The binder covered a largely helical surface on a Bro-N domain-containing protein from Helicobacter, where aromatic and other hydrophobic side chains lay alongside several negatively charged glutamates.

Target sequence: MQLQVFNHKDLGQVRVIGDNENPLFCLRDICEVLEIGNVSDVKNAINREFEGGVDLIYPIQDSLGRTQQATFITEPQLYFVLMRSDKPKAKPFRQWVVNEVLPSC

The binder was a nanobody, starting from this sequence: QVQLVESGGGLVQAGGSLRLSCGASGTISDFFMIGWYRQASGKQRELVASILPFDRTHYADSVKGRFTISRDNAKNTVYLQMNSLKPEDTAVYYCKALEKRDGEFYSYWGQGTQVTVSS

Predicted starting complex, target first:
Amino acid sequence: MQLQVFNHKDLGQVRVIGDNENPLFCLRDICEVLEIGNVSDVKNAINREFEGGVDLIYPIQDSLGRTQQATFITEPQLYFVLMRSDKPKAKPFRQWVVNEVLPSC
Amino acid sequence: QVQLVESGGGLVQAGGSLRLSCGASGTISDFFMIGWYRQASGKQRELVASILPFDRTHYADSVKGRFTISRDNAKNTVYLQMNSLKPEDTAVYYCKALEKRDGEFYSYWGQGTQVTVSS
């Protein structure tokens, strides 16, 4: 799977693997956009709602070229995270993903 | 409060088709996510297909290209069209809806409908 990096001047960066039909989103990037510090709470919420909750861990390169393992989530899981969030950036992030990120995958 | 009722399950030969229906007592356009799970005997339930916000859909890899999820808001019903059925599709199929109301999330499950695919 090829890593794609999307940048928004106000929202930040999101890393995506897969394709338009089966996008996978880097969970840490989602949490950074939303300013959520406790990634484990988000994982727990996903796992409660999505039976068979998949801990999708993929190797990616960071900005220094080091290989790191990162957690990725599916499109249904992303919308669950965004729709349950009361953070101000949740709505513009959803709009950016649907209107710009997904069509470019 | 919301009730989901599945129908359309049954016995079918491999290669055949079935159409499952999920009727809701609530308005299905109010659910931000509604779809189908299945559970084969002795296995964990798995997501099969769902209707997502913004007219997006999601399918499990094992059913992609064979199954189609849709909804009819006028009939308050969600459908799963299952084509090219295989014995490994044998399972109880459940309709599930997720509603956000007043800042809270509510999950609703149907009672399930059996699909059996014979070789």

Residues are numbered sequentially along each chain, not by an antibody scheme. Each design was made from the best one so far, called the parent. All structures and outcomes were computed, and none was confirmed by experiment.

## Design 1: positions 54 and 105

Changing phenylalanine 54 to histidine in CDR2 and phenylalanine 105 to leucine in CDR3 gave a variant predicted to bind tighter than the starting nanobody. His54 kept the packing against the target's Val98 but not Arg94, while Leu105 kept Phe80 and let go of Met83 and Arg84. The binder's framework Leu47 also gained a contact with target Phe50. These contacts did not clearly explain the improvement, and neither substitution could be credited alone. Both were carried forward.

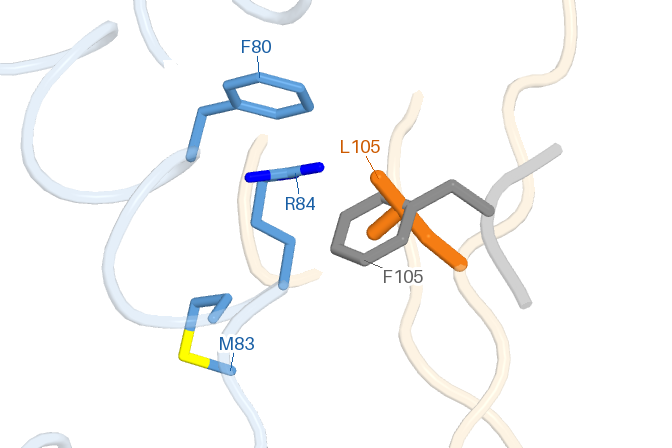
Phenylalanine 105 to leucine, with the old side chain in gray, the new one in orange, and target Phe80, Met83 and Arg84 in blue. These views use one predicted model apiece and draw its polar contacts as dashes; the discussion ignores those that don't recur across predictions.

## Design 2: position 107

With the parent as the baseline, serine 107 to threonine in CDR3 raised predicted affinity. Both side chains hydrogen-bonded to the target's Glu49. Elsewhere, binder Leu98 gained packing against target Phe80, and binder Met33 lost target Phe50. Threonine's extra methyl group may have steadied the hydroxyl in a useful orientation. The substitution was kept.

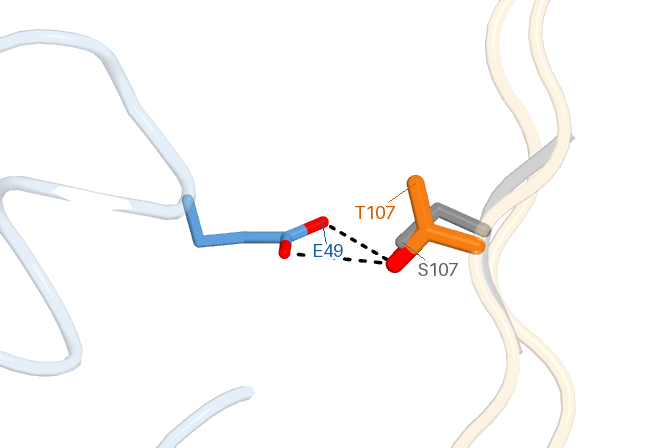
Serine 107 to threonine beside target Glu49.

## Design 3: position 32

After changing phenylalanine 32 to leucine in CDR1, the binder was predicted to hold on far more loosely than the parent. Phe32 had rested against the target's Met83, whereas the variant could not be placed reliably. Aromatic rings pair well with methionine, and leucine may have been a poor stand-in. Phe32 stayed.

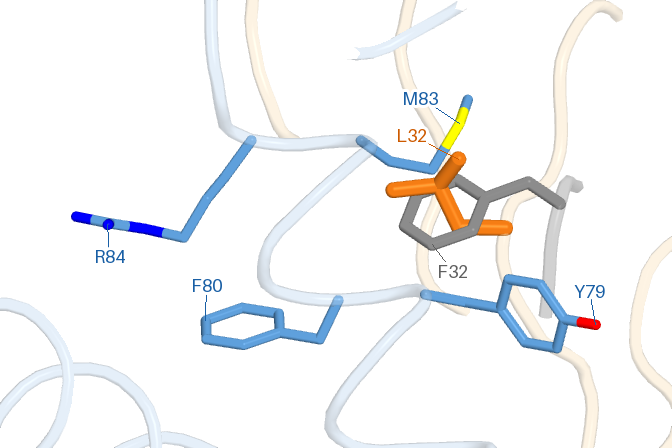
Phenylalanine 32 to leucine, overlaid on the parent's pose, with target Tyr79, Phe80, Met83 and Arg84.

## Design 4: position 107

Predicted affinity went down sharply with threonine 107 to tyrosine. The new ring lay against the target's Glu49, but the hydrogen bond disappeared, as did binder Leu98's contact with that glutamate. Tyrosine probably held its hydroxyl too far out to do what serine and threonine had done. Thr107 was retained.

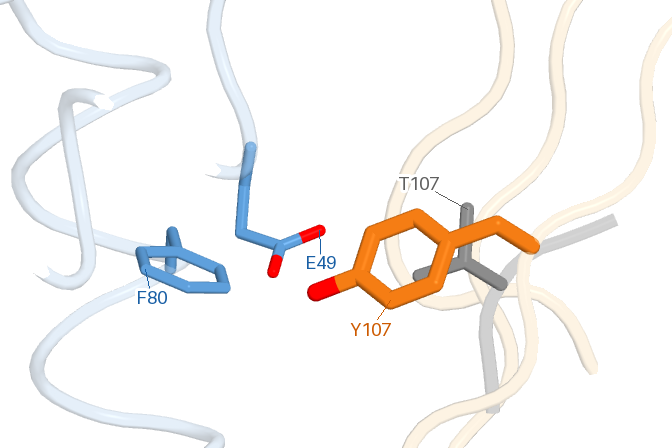
Threonine 107 to tyrosine near target Glu49 and Phe80.

## Design 5: positions 32 and 56

Phenylalanine 32 to tyrosine, together with arginine 56 to lysine in CDR2, made for a much worse predicted binder. In the parent, Phe32 touched target Met83, while Arg56 formed a salt bridge with target Glu75, packed against Glu75 and Leu102, and hydrogen-bonded to the Asn20 backbone. The variant had no dependable binding arrangement. Lysine kept the charge but lacked arginine's broad hydrogen-bonding head, although either change could have been responsible. Both were dropped.

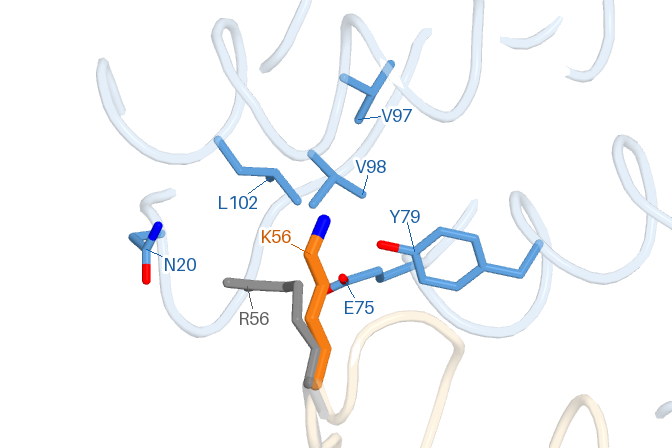
Arginine 56 to lysine, overlaid on the parent's pose, with target residues including Asn20, Glu75 and Leu102.

## Design 6: positions 52 and 105

The variant with leucine 52 to proline in CDR2 and leucine 105 to asparagine was predicted to bind far more weakly than the parent. Leu52 had nestled against the target's Glu75, Pro76 and Tyr79, and Leu105 against Phe80. No convincing complex emerged. Proline may have distorted the backbone, or polar asparagine may have suited the aromatic surface poorly. Neither was kept.

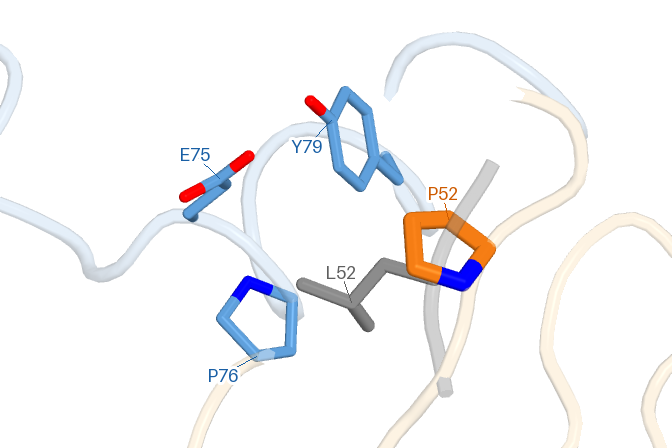
Leucine 52 to proline beside target Glu75, Pro76 and Tyr79.

## Design 7: position 56

Relative to the parent, arginine 56 to leucine greatly lowered computed affinity. The binder's placement became uncertain. Leucine could supply neither the salt bridge to target Glu75 nor the hydrogen bond to Asn20, suggesting that hydrophobic character alone was not enough here. Arg56 remained.

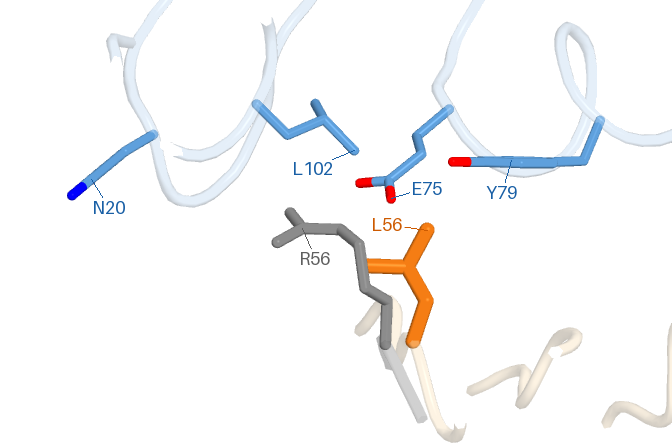
Arginine 56 to leucine among target Asn20, Glu75, Tyr79 and Leu102.

## Design 8: position 98

After leucine 98 to phenylalanine in CDR3, the modelled grip was looser than the parent's. The ring still met the target's Glu49 and Phe80, and binder Met33 gained a contact with Phe80. However, binder Thr107 lost its hydrogen bond to Glu49, and framework Arg45 lost its packing against target Glu51. The extra bulk may have nudged these partners apart, and the substitution was discarded.

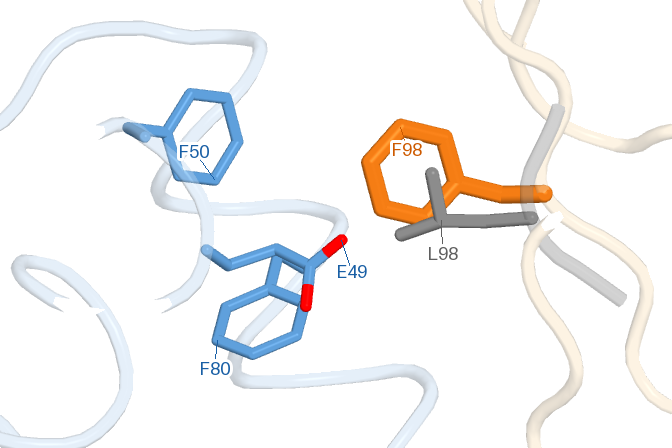
Leucine 98 to phenylalanine with target Glu49, Phe50 and Phe80.

## Design 9: positions 52 and 98

Predicted affinity fell steeply for leucine 52 to threonine combined with leucine 98 to isoleucine. Between them, the leucines had covered the target's Glu75, Pro76, Tyr79, Glu49 and Phe80, but the variant found no well-defined position. Both replacements branched close to the backbone, which might have spoiled the fit at either site. The parent stood.

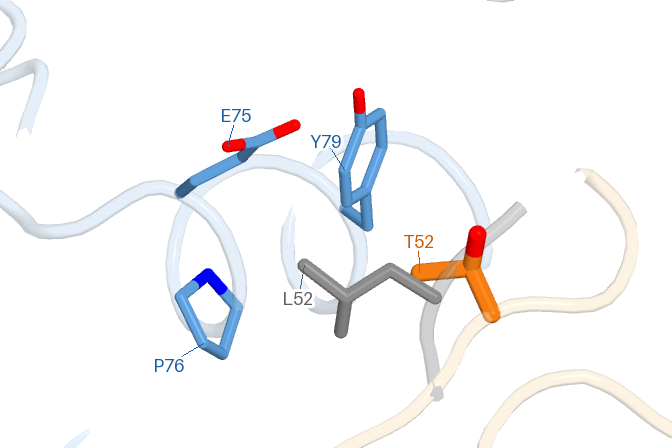
Leucine 52 to threonine, overlaid on the parent's pose, with target Glu75, Pro76 and Tyr79.

## Design 10: position 58

Histidine 58 to valine in CDR2 made for a far worse binder in the prediction. His58 had leaned on the target's Pro76, and with valine the docking was unresolved. Flat rings often stack well against proline, and valine's lack of one was a plausible cause. His58 stayed.

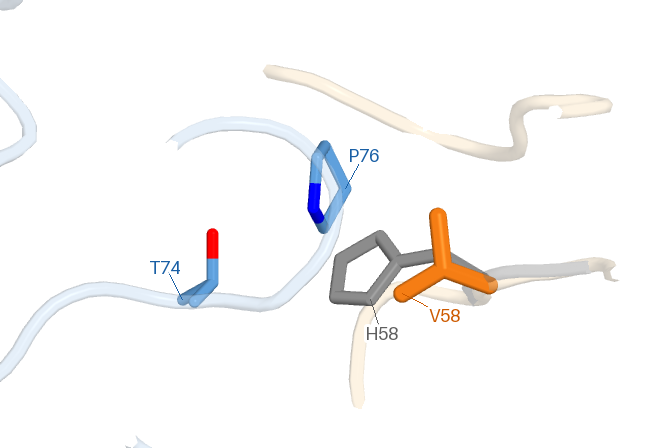
Histidine 58 to valine, overlaid on the parent's pose, with target Thr74 and Pro76.

## Design 11: positions 100 and 105

With lysine 100 to isoleucine and leucine 105 to tryptophan, both in CDR3, the variant was expected to bind much more weakly than the parent. Lys100 had hydrogen-bonded to the target backbone at Met83 and Ser85, and Leu105 had touched Phe80. The new complex was too uncertain to interpret. Isoleucine's side chain could not donate those bonds, and tryptophan may have been too bulky, but the effects were not separated. Both were set aside.

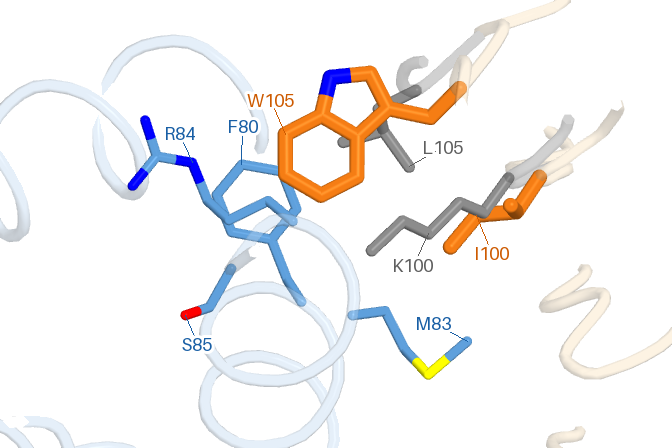
Leucine 105 to tryptophan and lysine 100 to isoleucine, overlaid on the parent's pose, with target Phe80, Met83, Arg84 and Ser85.

## Design 12: positions 52 and 96

Compared with the parent, leucine 52 to tryptophan plus lysine 96 to proline in CDR3 lowered predicted affinity drastically. No trustworthy placement remained. Tryptophan may have crowded leucine's spot by target Pro76 and Tyr79, while proline removed the amine that had formed a salt bridge with target Glu49 and a hydrogen bond to its backbone. Either might have sufficed, and neither went forward.

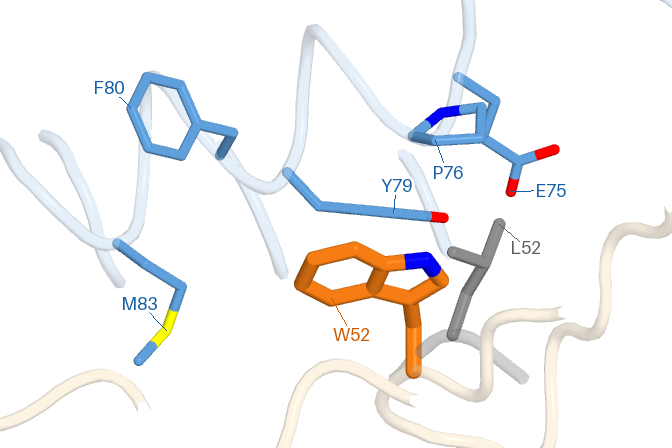
Leucine 52 to tryptophan with target Glu75, Pro76, Tyr79, Phe80 and Met83.

## Design 13: position 58

After histidine 58 to asparagine, the binder's predicted hold was much looser than the parent's. The contact with target Pro76 gave way to an ill-defined complex. Asparagine could mimic some of histidine's polarity but not its ring, so this result, like valine's, pointed to the ring as the useful feature. The parent was unchanged.

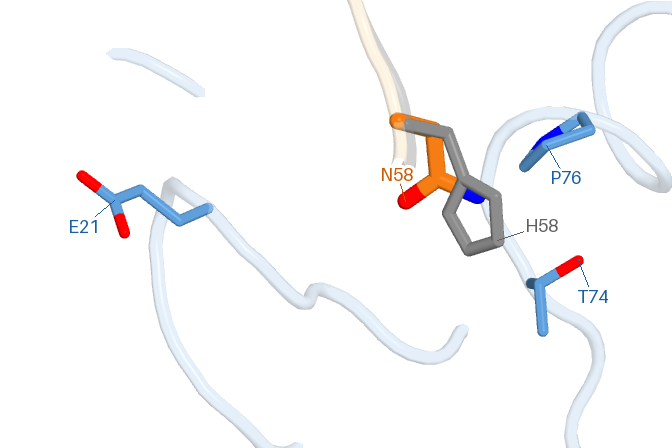
Histidine 58 to asparagine, overlaid on the parent's pose, with target Glu21, Thr74 and Pro76.

## Design 14: position 96

Computed affinity dropped a long way with lysine 96 to phenylalanine. Lys96 had engaged the target's Glu49 through charge, packing and a backbone hydrogen bond, and without it the binder had no clear seat. An uncharged ring was probably a poor partner for that carboxylate. Lys96 was retained.

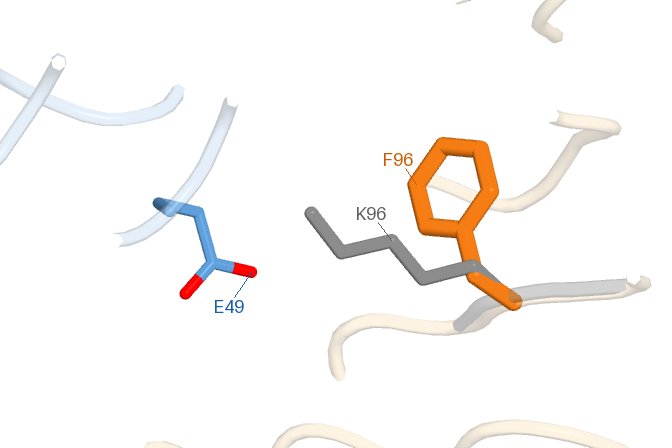
Lysine 96 to phenylalanine, overlaid on the parent's pose, with target Glu49.

## Design 15: positions 32 and 96

Phenylalanine 32 to leucine with lysine 96 to arginine made for a far poorer predicted binder. The nanobody shifted, and neither new residue touched the target consistently, where their predecessors had met Met83 and Glu49. Binder Leu98 and Thr107 also lost their contacts with Glu49, and framework Lys64 lost its hydrogen bond to target Asn22. Because Leu32 had been very costly alone, arginine's own effect remained unknown. The pair was dropped.

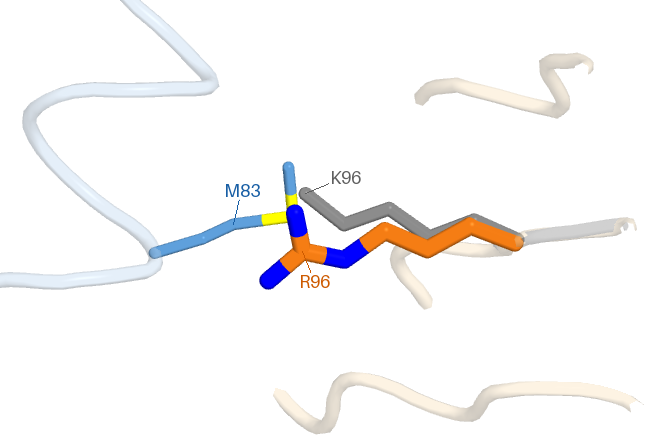
Lysine 96 to arginine, with the parent overlaid on the new pose and target Met83 drawn.

## Design 16: positions 33 and 58

The variant combining methionine 33 to phenylalanine in CDR1 with histidine 58 to leucine was modelled as binding far more weakly than the parent. Both original residues had touched the target's Pro76, and the variant could not be positioned with any certainty. This fitted a preference for a ring at 58, though crowding by Phe33 was also possible. Neither was adopted.

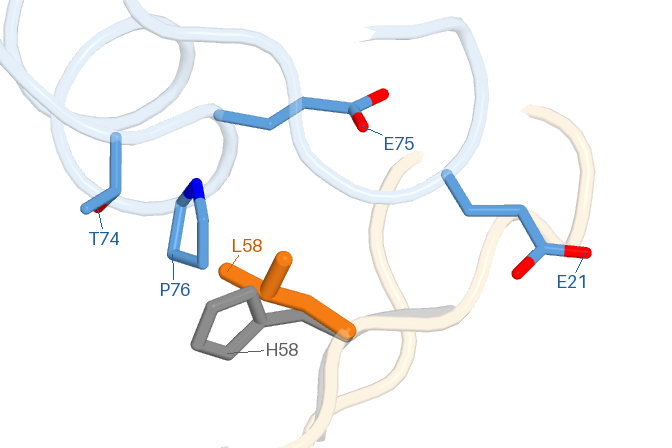
Histidine 58 to leucine, overlaid on the parent's pose, with target Glu21, Thr74, Glu75 and Pro76.

## Design 17: positions 54 and 58

Against the parent, histidine 54 to phenylalanine and histidine 58 to tyrosine raised predicted affinity. Phe54 exchanged a hydrogen bond to the target's Arg94 for packing against Arg94 and Tyr79, while keeping Val98. Tyr58 kept target Pro76 and added Thr74. In CDR1, Phe31 took over target Met83 from Phe32 and reached Arg94, and Met33 gained Phe80. The larger rings may have covered the surface more fully, though their contributions were not isolated. Both were kept.

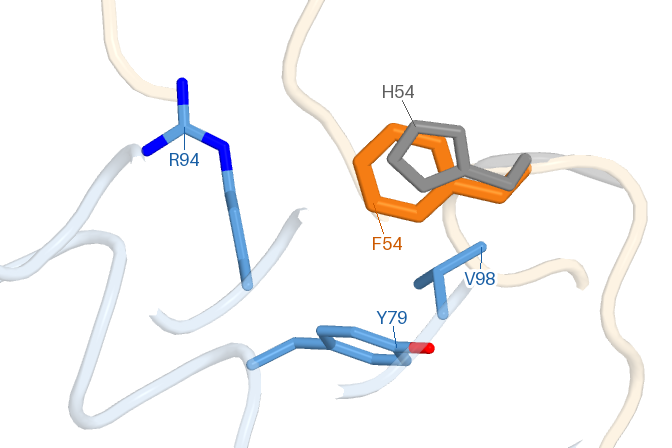
Histidine 54 to phenylalanine with target Tyr79, Arg94 and Val98.

## What this target wanted

Design 17 was the best overall, with far better predicted binding than the start. It carried Tyr58, Leu105 and Thr107, with position 54 back at its original phenylalanine.

Final sequence: QVQLVESGGGLVQAGGSLRLSCGASGTISDFFMIGWYRQASGKQRELVASILPFDRTYYADSVKGRFTISRDNAKNTVYLQMNSLKPEDTAVYYCKALEKRDGELYTYWGQGTQVTVSS

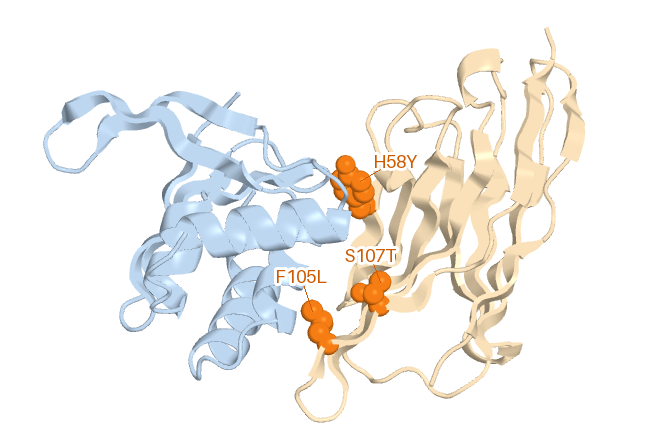
The final complex, with the target in pale blue, the binder in pale orange, and side chains that differ from the start as orange spheres.

The predictions favored hydrophobic cover for the target's Pro76, Tyr79, Phe80 and Met83. On the binder, that meant an aromatic ring at 58, phenylalanine over leucine at 32, and leucine over phenylalanine at 98. Phe32 had lost its direct contact by the end, so it may also have shaped the loop. Phe31, Met33, Leu52, Phe54 and Leu105 added to the cover, although none was tested alone.

Around that patch, the predictions favored specific polar partners: Arg56 for target Glu75 and Asn20, and Lys96 plus a small hydroxyl side chain at 107, preferably threonine, for target Glu49. Lys100, changed only as part of a pair, bonded to the target backbone and formed a salt bridge with Asp86 in the final model. The predictions argued against trading the charges at 56 or 96 for hydrophobic groups, removing the ring at 58, or putting bulky aromatics at 98 or 107.